A binder for this site on a bacterial DUF2442 domain-containing protein faces a mixed chemical problem. Loops present backbone polar groups beside nonpolar side chains, while strands carry a cluster of acids, and burying a polar group usually calls for a partner to replace the water it loses.

The target sequence is: MNTLTVEKTKLPMILGLKFEGKQIQVKLSDGRILSLPLVWYPKLATASKRQLENFKISPAGYGIHWPELDEDLSVHGFLFPNK

The starting design, a helical minibinder of 94 residues, is: SREFRRAIREYREIFARLIRKLRRQIAGLSPEERERRAQMFLNFAANELDALAEQEAAKNPGEAEEAREMTEELLEEVKEALEELLEELAAADQ

In silico complex, binder last:
């Protein structure tokens, strides 16, 4: 059963985001703060600060959606980037 | 709980939107890569829903079984949508 055998790896939840300079800072529930370059996410890199701050965190806390930008990121993508 | 049911509705909308994005991303890929990407998405959905059910079970132990059943039902809906997506893309290649 390959599709349902994703190890229930306990991933930290997203507590919040901050946009500092050309980076997005993701605060995680395990105490880490990840700083990621906005240039990796073209839709975010070209958005205004107001658009960037208009985001929603998913109910379980593992996803982020920007409605105005139609962009989605996840904790798994932050910790295990597949560029 | 009422919050849990809202979260289930929100996830149904989230997964529908993400599957539409996935379709656009994988339409030009080989059948093997499409299947790999669909598998990765199902694992993502399974993780999200398992976490949601665990959170509900911790807050409302008496509703833990129902929460698990509702998340399993939604995960099956996601799986079926992914299988249909793969079949539609395979048909379009012909």
């Amino acid at each position: 059963m390959n599709t349902l055998t994703v190890e229930k790896t306990k991933l930290p939840m997203i507590l919040g985001l901050k946009f500092e300079g050309k980076q997005i800072q993701v605060k995680l529930s395990d105490g880490r703060i990840l700083s990621l370059p906005l240039v990796w996410y073209p839709k975010l890199a070209t958005a205004s600060k107001r658009q960037l701050e208009n985001f929603k965190i998913s109910p379980a806390g593992y996803g982020i959606h920007w409605p105005e930008l139609d962009e989605d990121l996840s904790v798994h993508g932050f910790l295990f980037p597949n560029k | 709980s009422r919050e849990f049911r809202r979260a289930i509705r929100e996830y149904r909308e989230i997964f529908a939107r993400l599957i539409r994005k996935l379709r656009r991303q994988i339409a030009g890929l080989s059948p093997e890569e499409r299947e790999r990407r669909a598998q990765m998405f199902l694992n993502f959905a399974a993780n999200e829903l398992d976490a949601l059910a665990e959170q509900e079970a911790a807050k409302n132990p008496g509703e833990a079984e129902e929460a698990r059943e509702m998340t399993e039902e939604l995960l099956e809906e996601v799986k079926e949508a992914l299988e249909e997506l793969l079949e539609e893309l395979a048909a379009a290649d012909q």

All structures and outcomes here come from computational prediction, and none has been checked by experiment. Each mutant is compared with the parent sequence, meaning the best design so far.

The mutant L18K with A51R far outperforms the starting design in silico. On binder helix 1, L18 lies against the target's acidic D72, and lysine turns that mismatch into a salt bridge. On helix 2, A51 touches only target Y62, whereas arginine hydrogen-bonds to it and also reaches M13 and A60. Either replacement could drive the gain, and both enter the parent sequence.

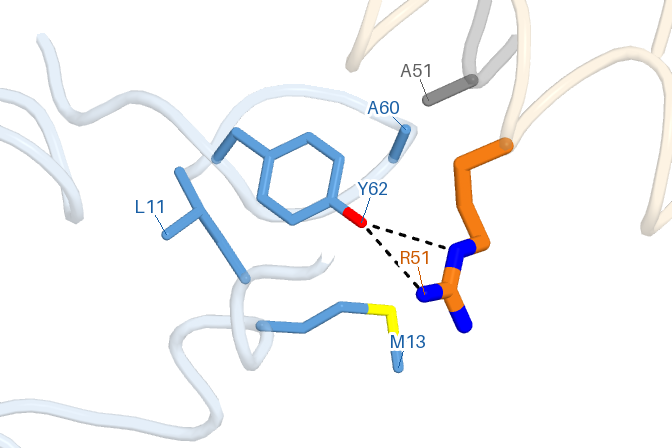
A51R beside target M13, A60 and Y62, with the old side chain gray, the new one orange and target residues blue. The close-ups each come from a single predicted structure, whose polar contacts are dashed; the description keeps to bonds found in a majority of the models.

F44Q with R51M, both on helix 2, underperforms in silico and is dropped. Glutamine gives up the phenyl ring's packing against target Y62 and G63, instead hydrogen-bonding to S74 and touching H76. Methionine keeps target M13 and Y62 and adds V75, but loses A60 and the hydrogen bond to Y62.

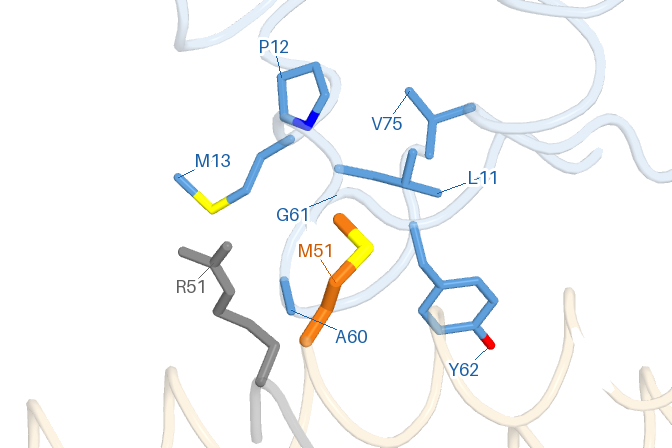
R51M among target M13, A60, Y62 and V75.

Pairing R36V with E48V on helix 2 underperforms badly in silico. Binder R36 has no lasting target contact, but E48 hydrogen-bonds to target S58 and the Y62 backbone, which a valine side chain cannot do. That makes E48V the likelier cause, although the mutant cannot be placed reliably on the target.

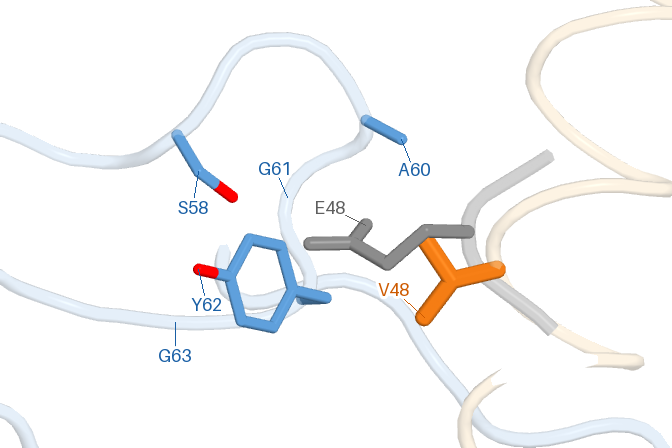
E48V near target S58, A60 and Y62.

With E35R and L86Q, the design outperforms the parent sequence in silico, and both replacements are kept. Position 35, on helix 2, already hydrogen-bonds to target T3, and arginine bonds to that residue's backbone. On helix 3, glutamine trades leucine's packing against target L4 for a hydrogen bond to the N2 backbone, while binder E83 gains one to the L4 backbone. This terminal loop appears to welcome polar partners.

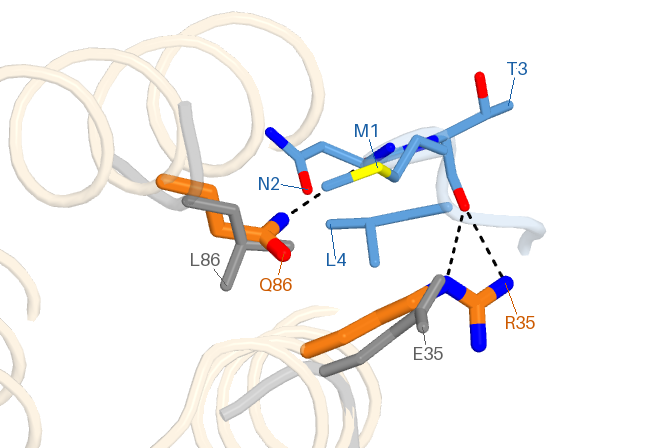
E35R and L86Q beside target N2, T3 and L4.

A46V with E48D underperforms in silico. On helix 2, valine only grazes target K8, where alanine packs. Aspartate keeps the charge and the contact with target Y62 but loses the hydrogen bonds to S58 and the Y62 backbone, suggesting that glutamate's extra methylene supplies necessary reach.

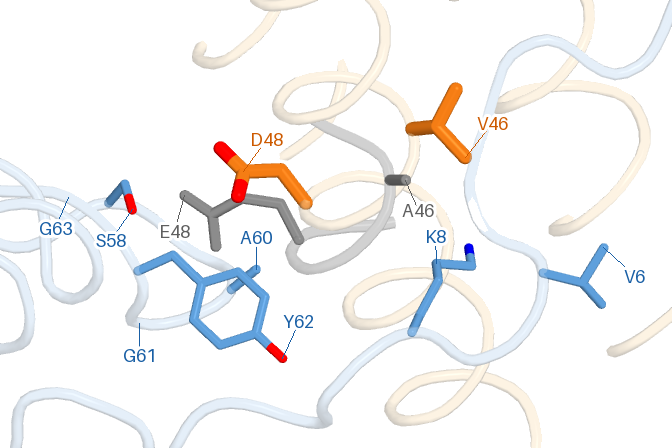
E48D and A46V with target V6, K8, S58 and Y62.

The mutant carrying A7V and R51W outperforms in silico and becomes the parent sequence. Valine, on helix 1, rests against target P59 as alanine does. Binder R51 sits near the like charge of target K10; tryptophan removes that repulsion and covers M13, P59 and A60. A broad, neutral ring plausibly suits this nonpolar patch, though valine may share the credit.

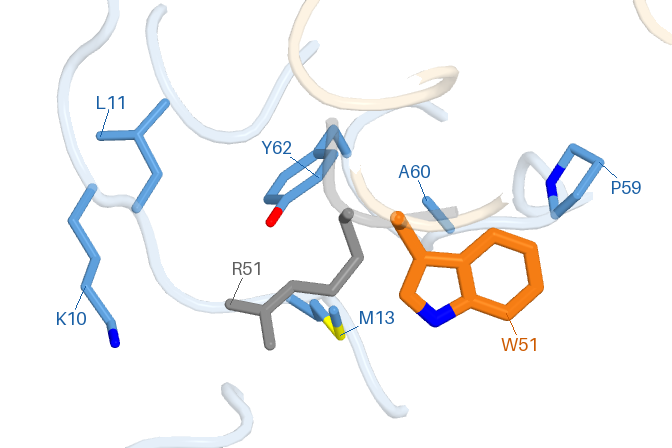
R51W among target K10, M13, P59 and A60.

Together, K21R and E83S underperform by a wide margin in silico. On helix 1, arginine retains lysine's salt bridges to target E71 and D72 but shifts its packing from D70 onto those two residues. On helix 3, serine loses glutamate's hold on target T3 and L4, and binder Q86 loses its bond to the N2 backbone. This mutant alone cannot separate the two effects.

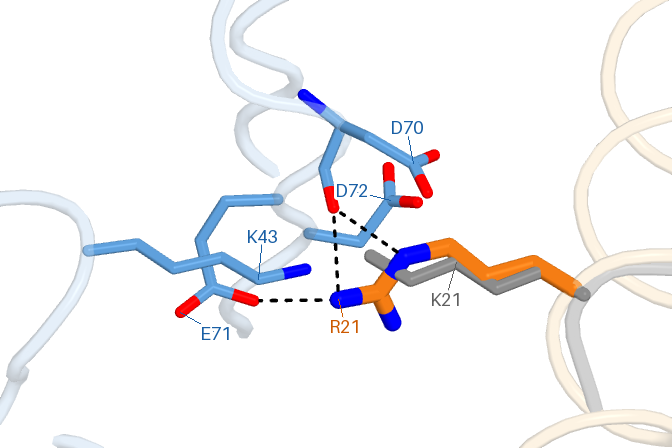
K21R beside target K43, D70, E71 and D72.

I14M with R17Y, both on helix 1, strongly underperforms in silico. Methionine leaves target P59, where isoleucine packs. Tyrosine merely brushes target H65 and D70, forfeiting arginine's hydrogen bond to H65 and salt bridge to D72. A neutral ring seems a poor substitute for a cation beside these acids.

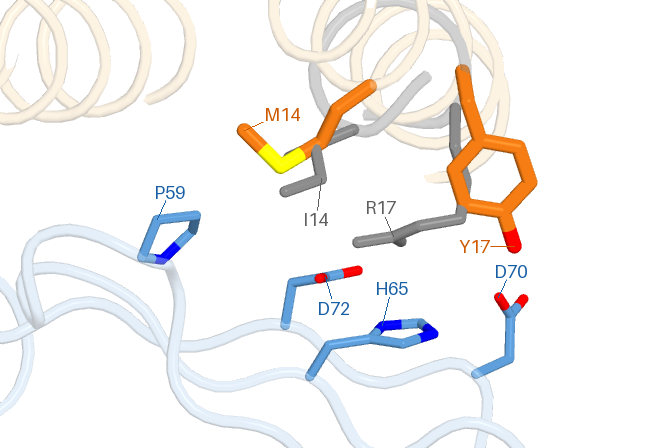
R17Y and I14M with target P59, H65, D70 and D72.

Combining K18Q and E83R also greatly underperforms in silico. Glutamine reduces the salt bridge with target D72 to a hydrogen bond, again suggesting that positive charge matters there. Arginine at 83 gives up target T3 and L4 and scarcely reaches N2.

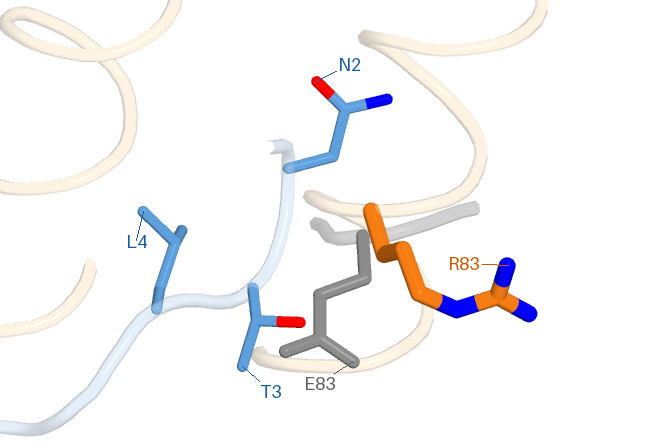
E83R near target N2, T3 and L4.

L42V with E48K underperforms severely in silico. In the parent sequence, L42 on helix 2 lies against target L4 and V6, and E48 hydrogen-bonds to target S58 and the backbone of A60 and Y62. Valine is shorter and lysine cannot accept hydrogen bonds, so either could hurt, but no dependable pose emerges to show how.

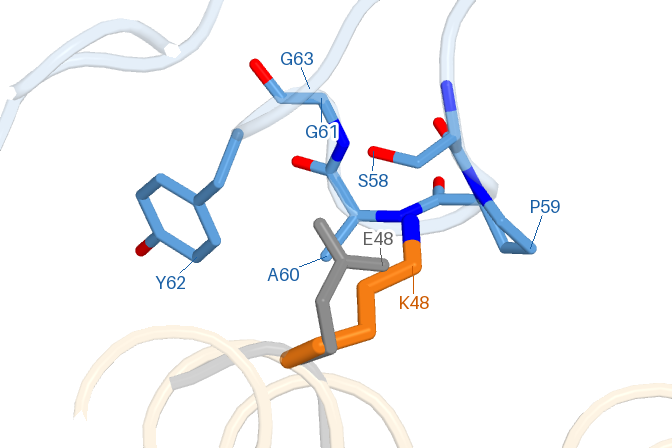
E48K, with the mutant laid onto the earlier design's pose, near target S58, A60 and Y62.

The helix 2 replacements N43S and F44D far underperform in silico. Serine loses asparagine's hydrogen bond to the target E7 backbone. Aspartate hydrogen-bonds to target Y62 but leaves G63, and it puts a charge in place of a packed ring. As with F44Q, a new hydrogen bond may be poor compensation for lost aromatic surface.

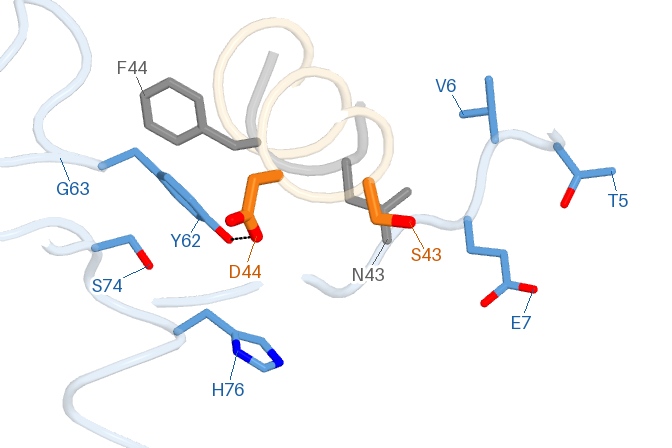
F44D and N43S with target E7, Y62 and G63.

M40S with E83T roughly matches the parent sequence in silico and is not adopted. M40, on helix 2, only skims target H76 and K83, so serine has little to lose. Threonine sheds the backbone bond to target L4, and binder Q86 loses its bond to target N2. Those bonds therefore look dispensable, which shifts suspicion toward K21R and K18Q in the earlier mutants at position 83.

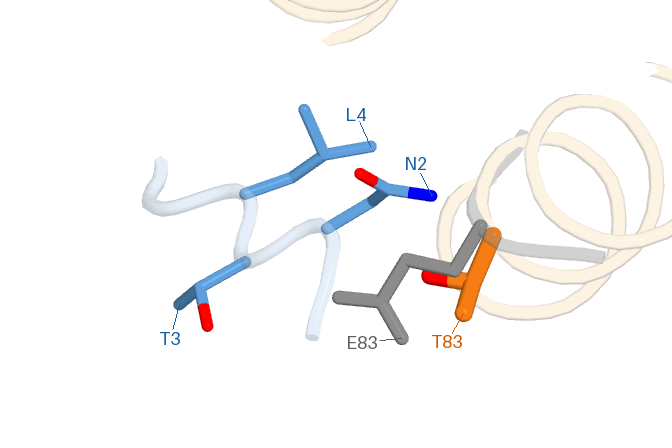
E83T beside target N2, T3 and L4.

Restoring two starting residues through W51A and Q86L underperforms in silico. Alanine makes only glancing contact with the patch around target M13 and A60 that tryptophan covers. Leucine packs against target N2 and L4 without glutamine's hydrogen bond. Since that bond appears expendable, the missing ring is the more plausible cause.

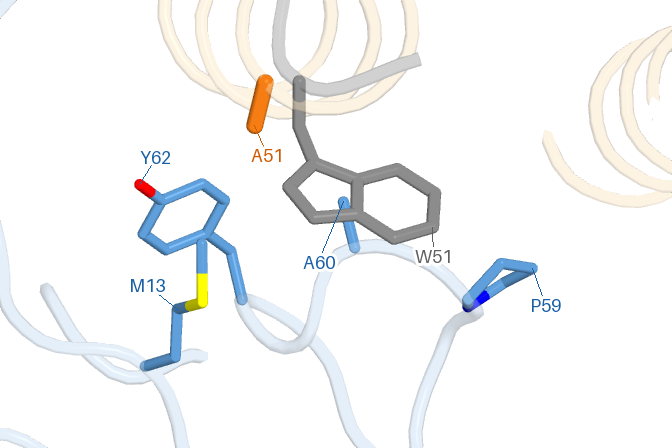
W51A among target M13, P59, A60 and Y62.

N43H with E48M, both on helix 2, underperforms sharply in silico. The replacements remove the asparagine that bonds to the target E7 backbone and the glutamate that bonds to target S58, A60 and Y62. The mutant's placement is too uncertain to read new contacts. The same uncertainty accompanies valine and lysine at 48, hinting that the carboxylate helps to seat the binder.

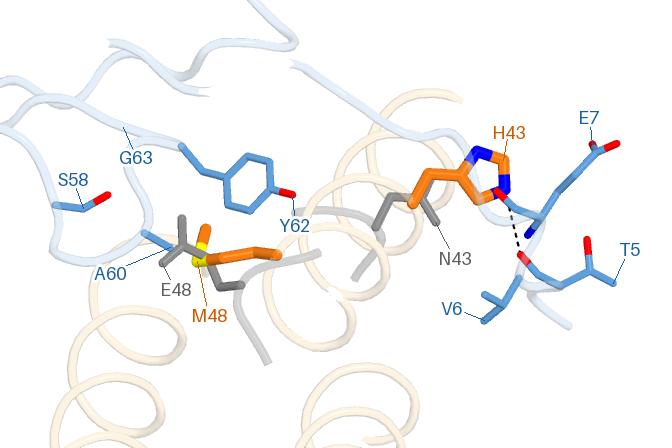
E48M and N43H near target E7, S58, A60 and Y62.

Y11D with Q86L underperforms heavily in silico. On helix 1, tyrosine lies against target P59 and hydrogen-bonds to the A60 backbone; aspartate holds neither, and binder V7 also slips off P59. Leucine 86 again packs against target N2 and L4, as it does when paired with W51A, so the larger drop points toward Y11D.

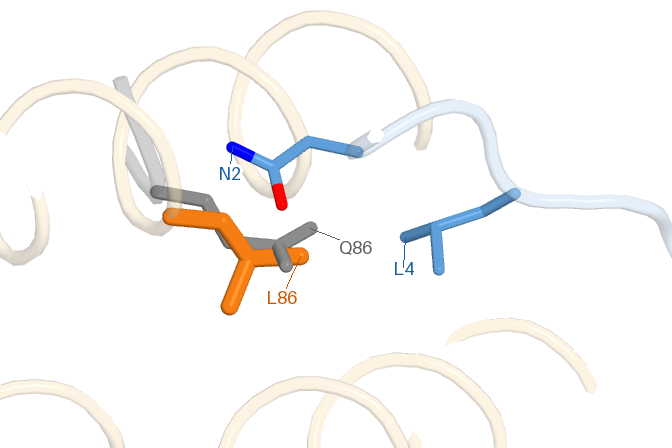
Q86L beside target N2 and L4.

On helix 3, L75D with K79L underperforms in silico. Aspartate loses leucine's faint contact with target V6, while the new leucine at 79 settles against target L4, which lysine only grazes. Elsewhere, binder W51 leaves target M13, and binder E83 loses its bond to the L4 backbone. The contacts do not clearly single out a cause.

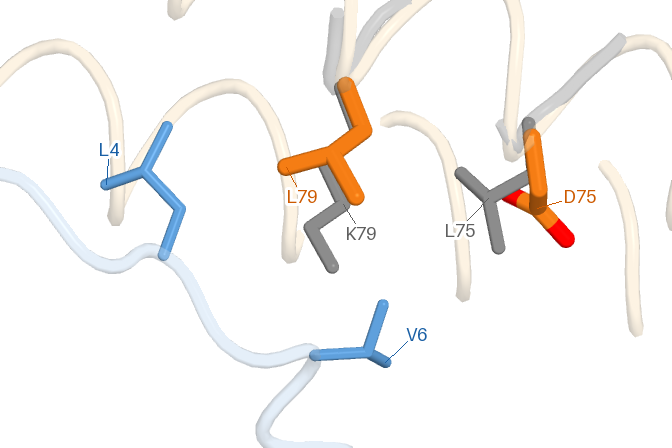
K79L and L75D beside target L4 and V6.

The mutant with E10M and Q86H underperforms by a large margin in silico. On helix 1, glutamate just reaches target P59, and methionine makes no lasting contact. Histidine exchanges glutamine's bond to the target N2 backbone for packing against M1. Binder V7, Y11 and R17 also lose contacts, so a disturbed helix 1 may contribute, though the local changes hardly explain so large a drop.

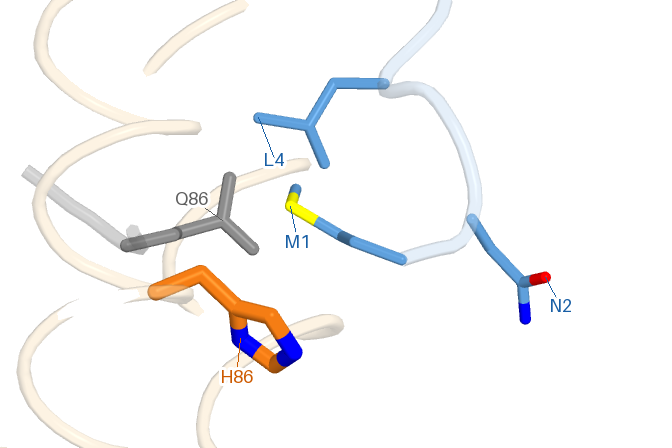
Q86H beside target M1, N2 and L4.

The best design overall carries A7V, L18K, E35R, A51W and L86Q relative to the start. It far outperforms the starting design in silico, and its interface is predicted with confidence.

Its sequence is: SREFRRVIREYREIFARKIRKLRRQIAGLSPEERRRRAQMFLNFAANELDWLAEQEAAKNPGEAEEAREMTEELLEEVKEALEELQEELAAADQ

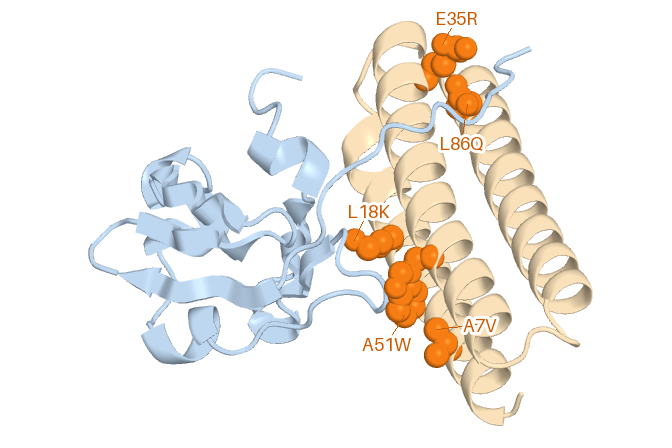
The whole final complex, with the target pale blue, the binder pale orange and the side chains that differ from the start as orange spheres.

Because the replacements come in pairs, preferences at single positions remain inferences. The predictions favor positive charges on binder helix 1, namely R17, K18 and K21, facing target D70, E71 and D72. Around the target loop from P59 to Y62, they favor nonpolar packing from binder V7 and I14 and aromatic rings at Y11, F44 and W51, with glutamate at 48 supplying the reach and hydrogen bonds that appear to anchor the pose. Along the target's terminal loop, binder L42 covers L4 and V6, while binder R35, N43 and Q86 meet the backbone. Positions 40 and 83 tolerate serine and threonine together.

The predictions disfavor shortening or removing the acid at 48, putting polar side chains in place of the rings at 11 and 44, shrinking 51, and neutralizing 17 or 18. Even a swap that keeps the charge, such as arginine for lysine at 21, deserves caution on this surface.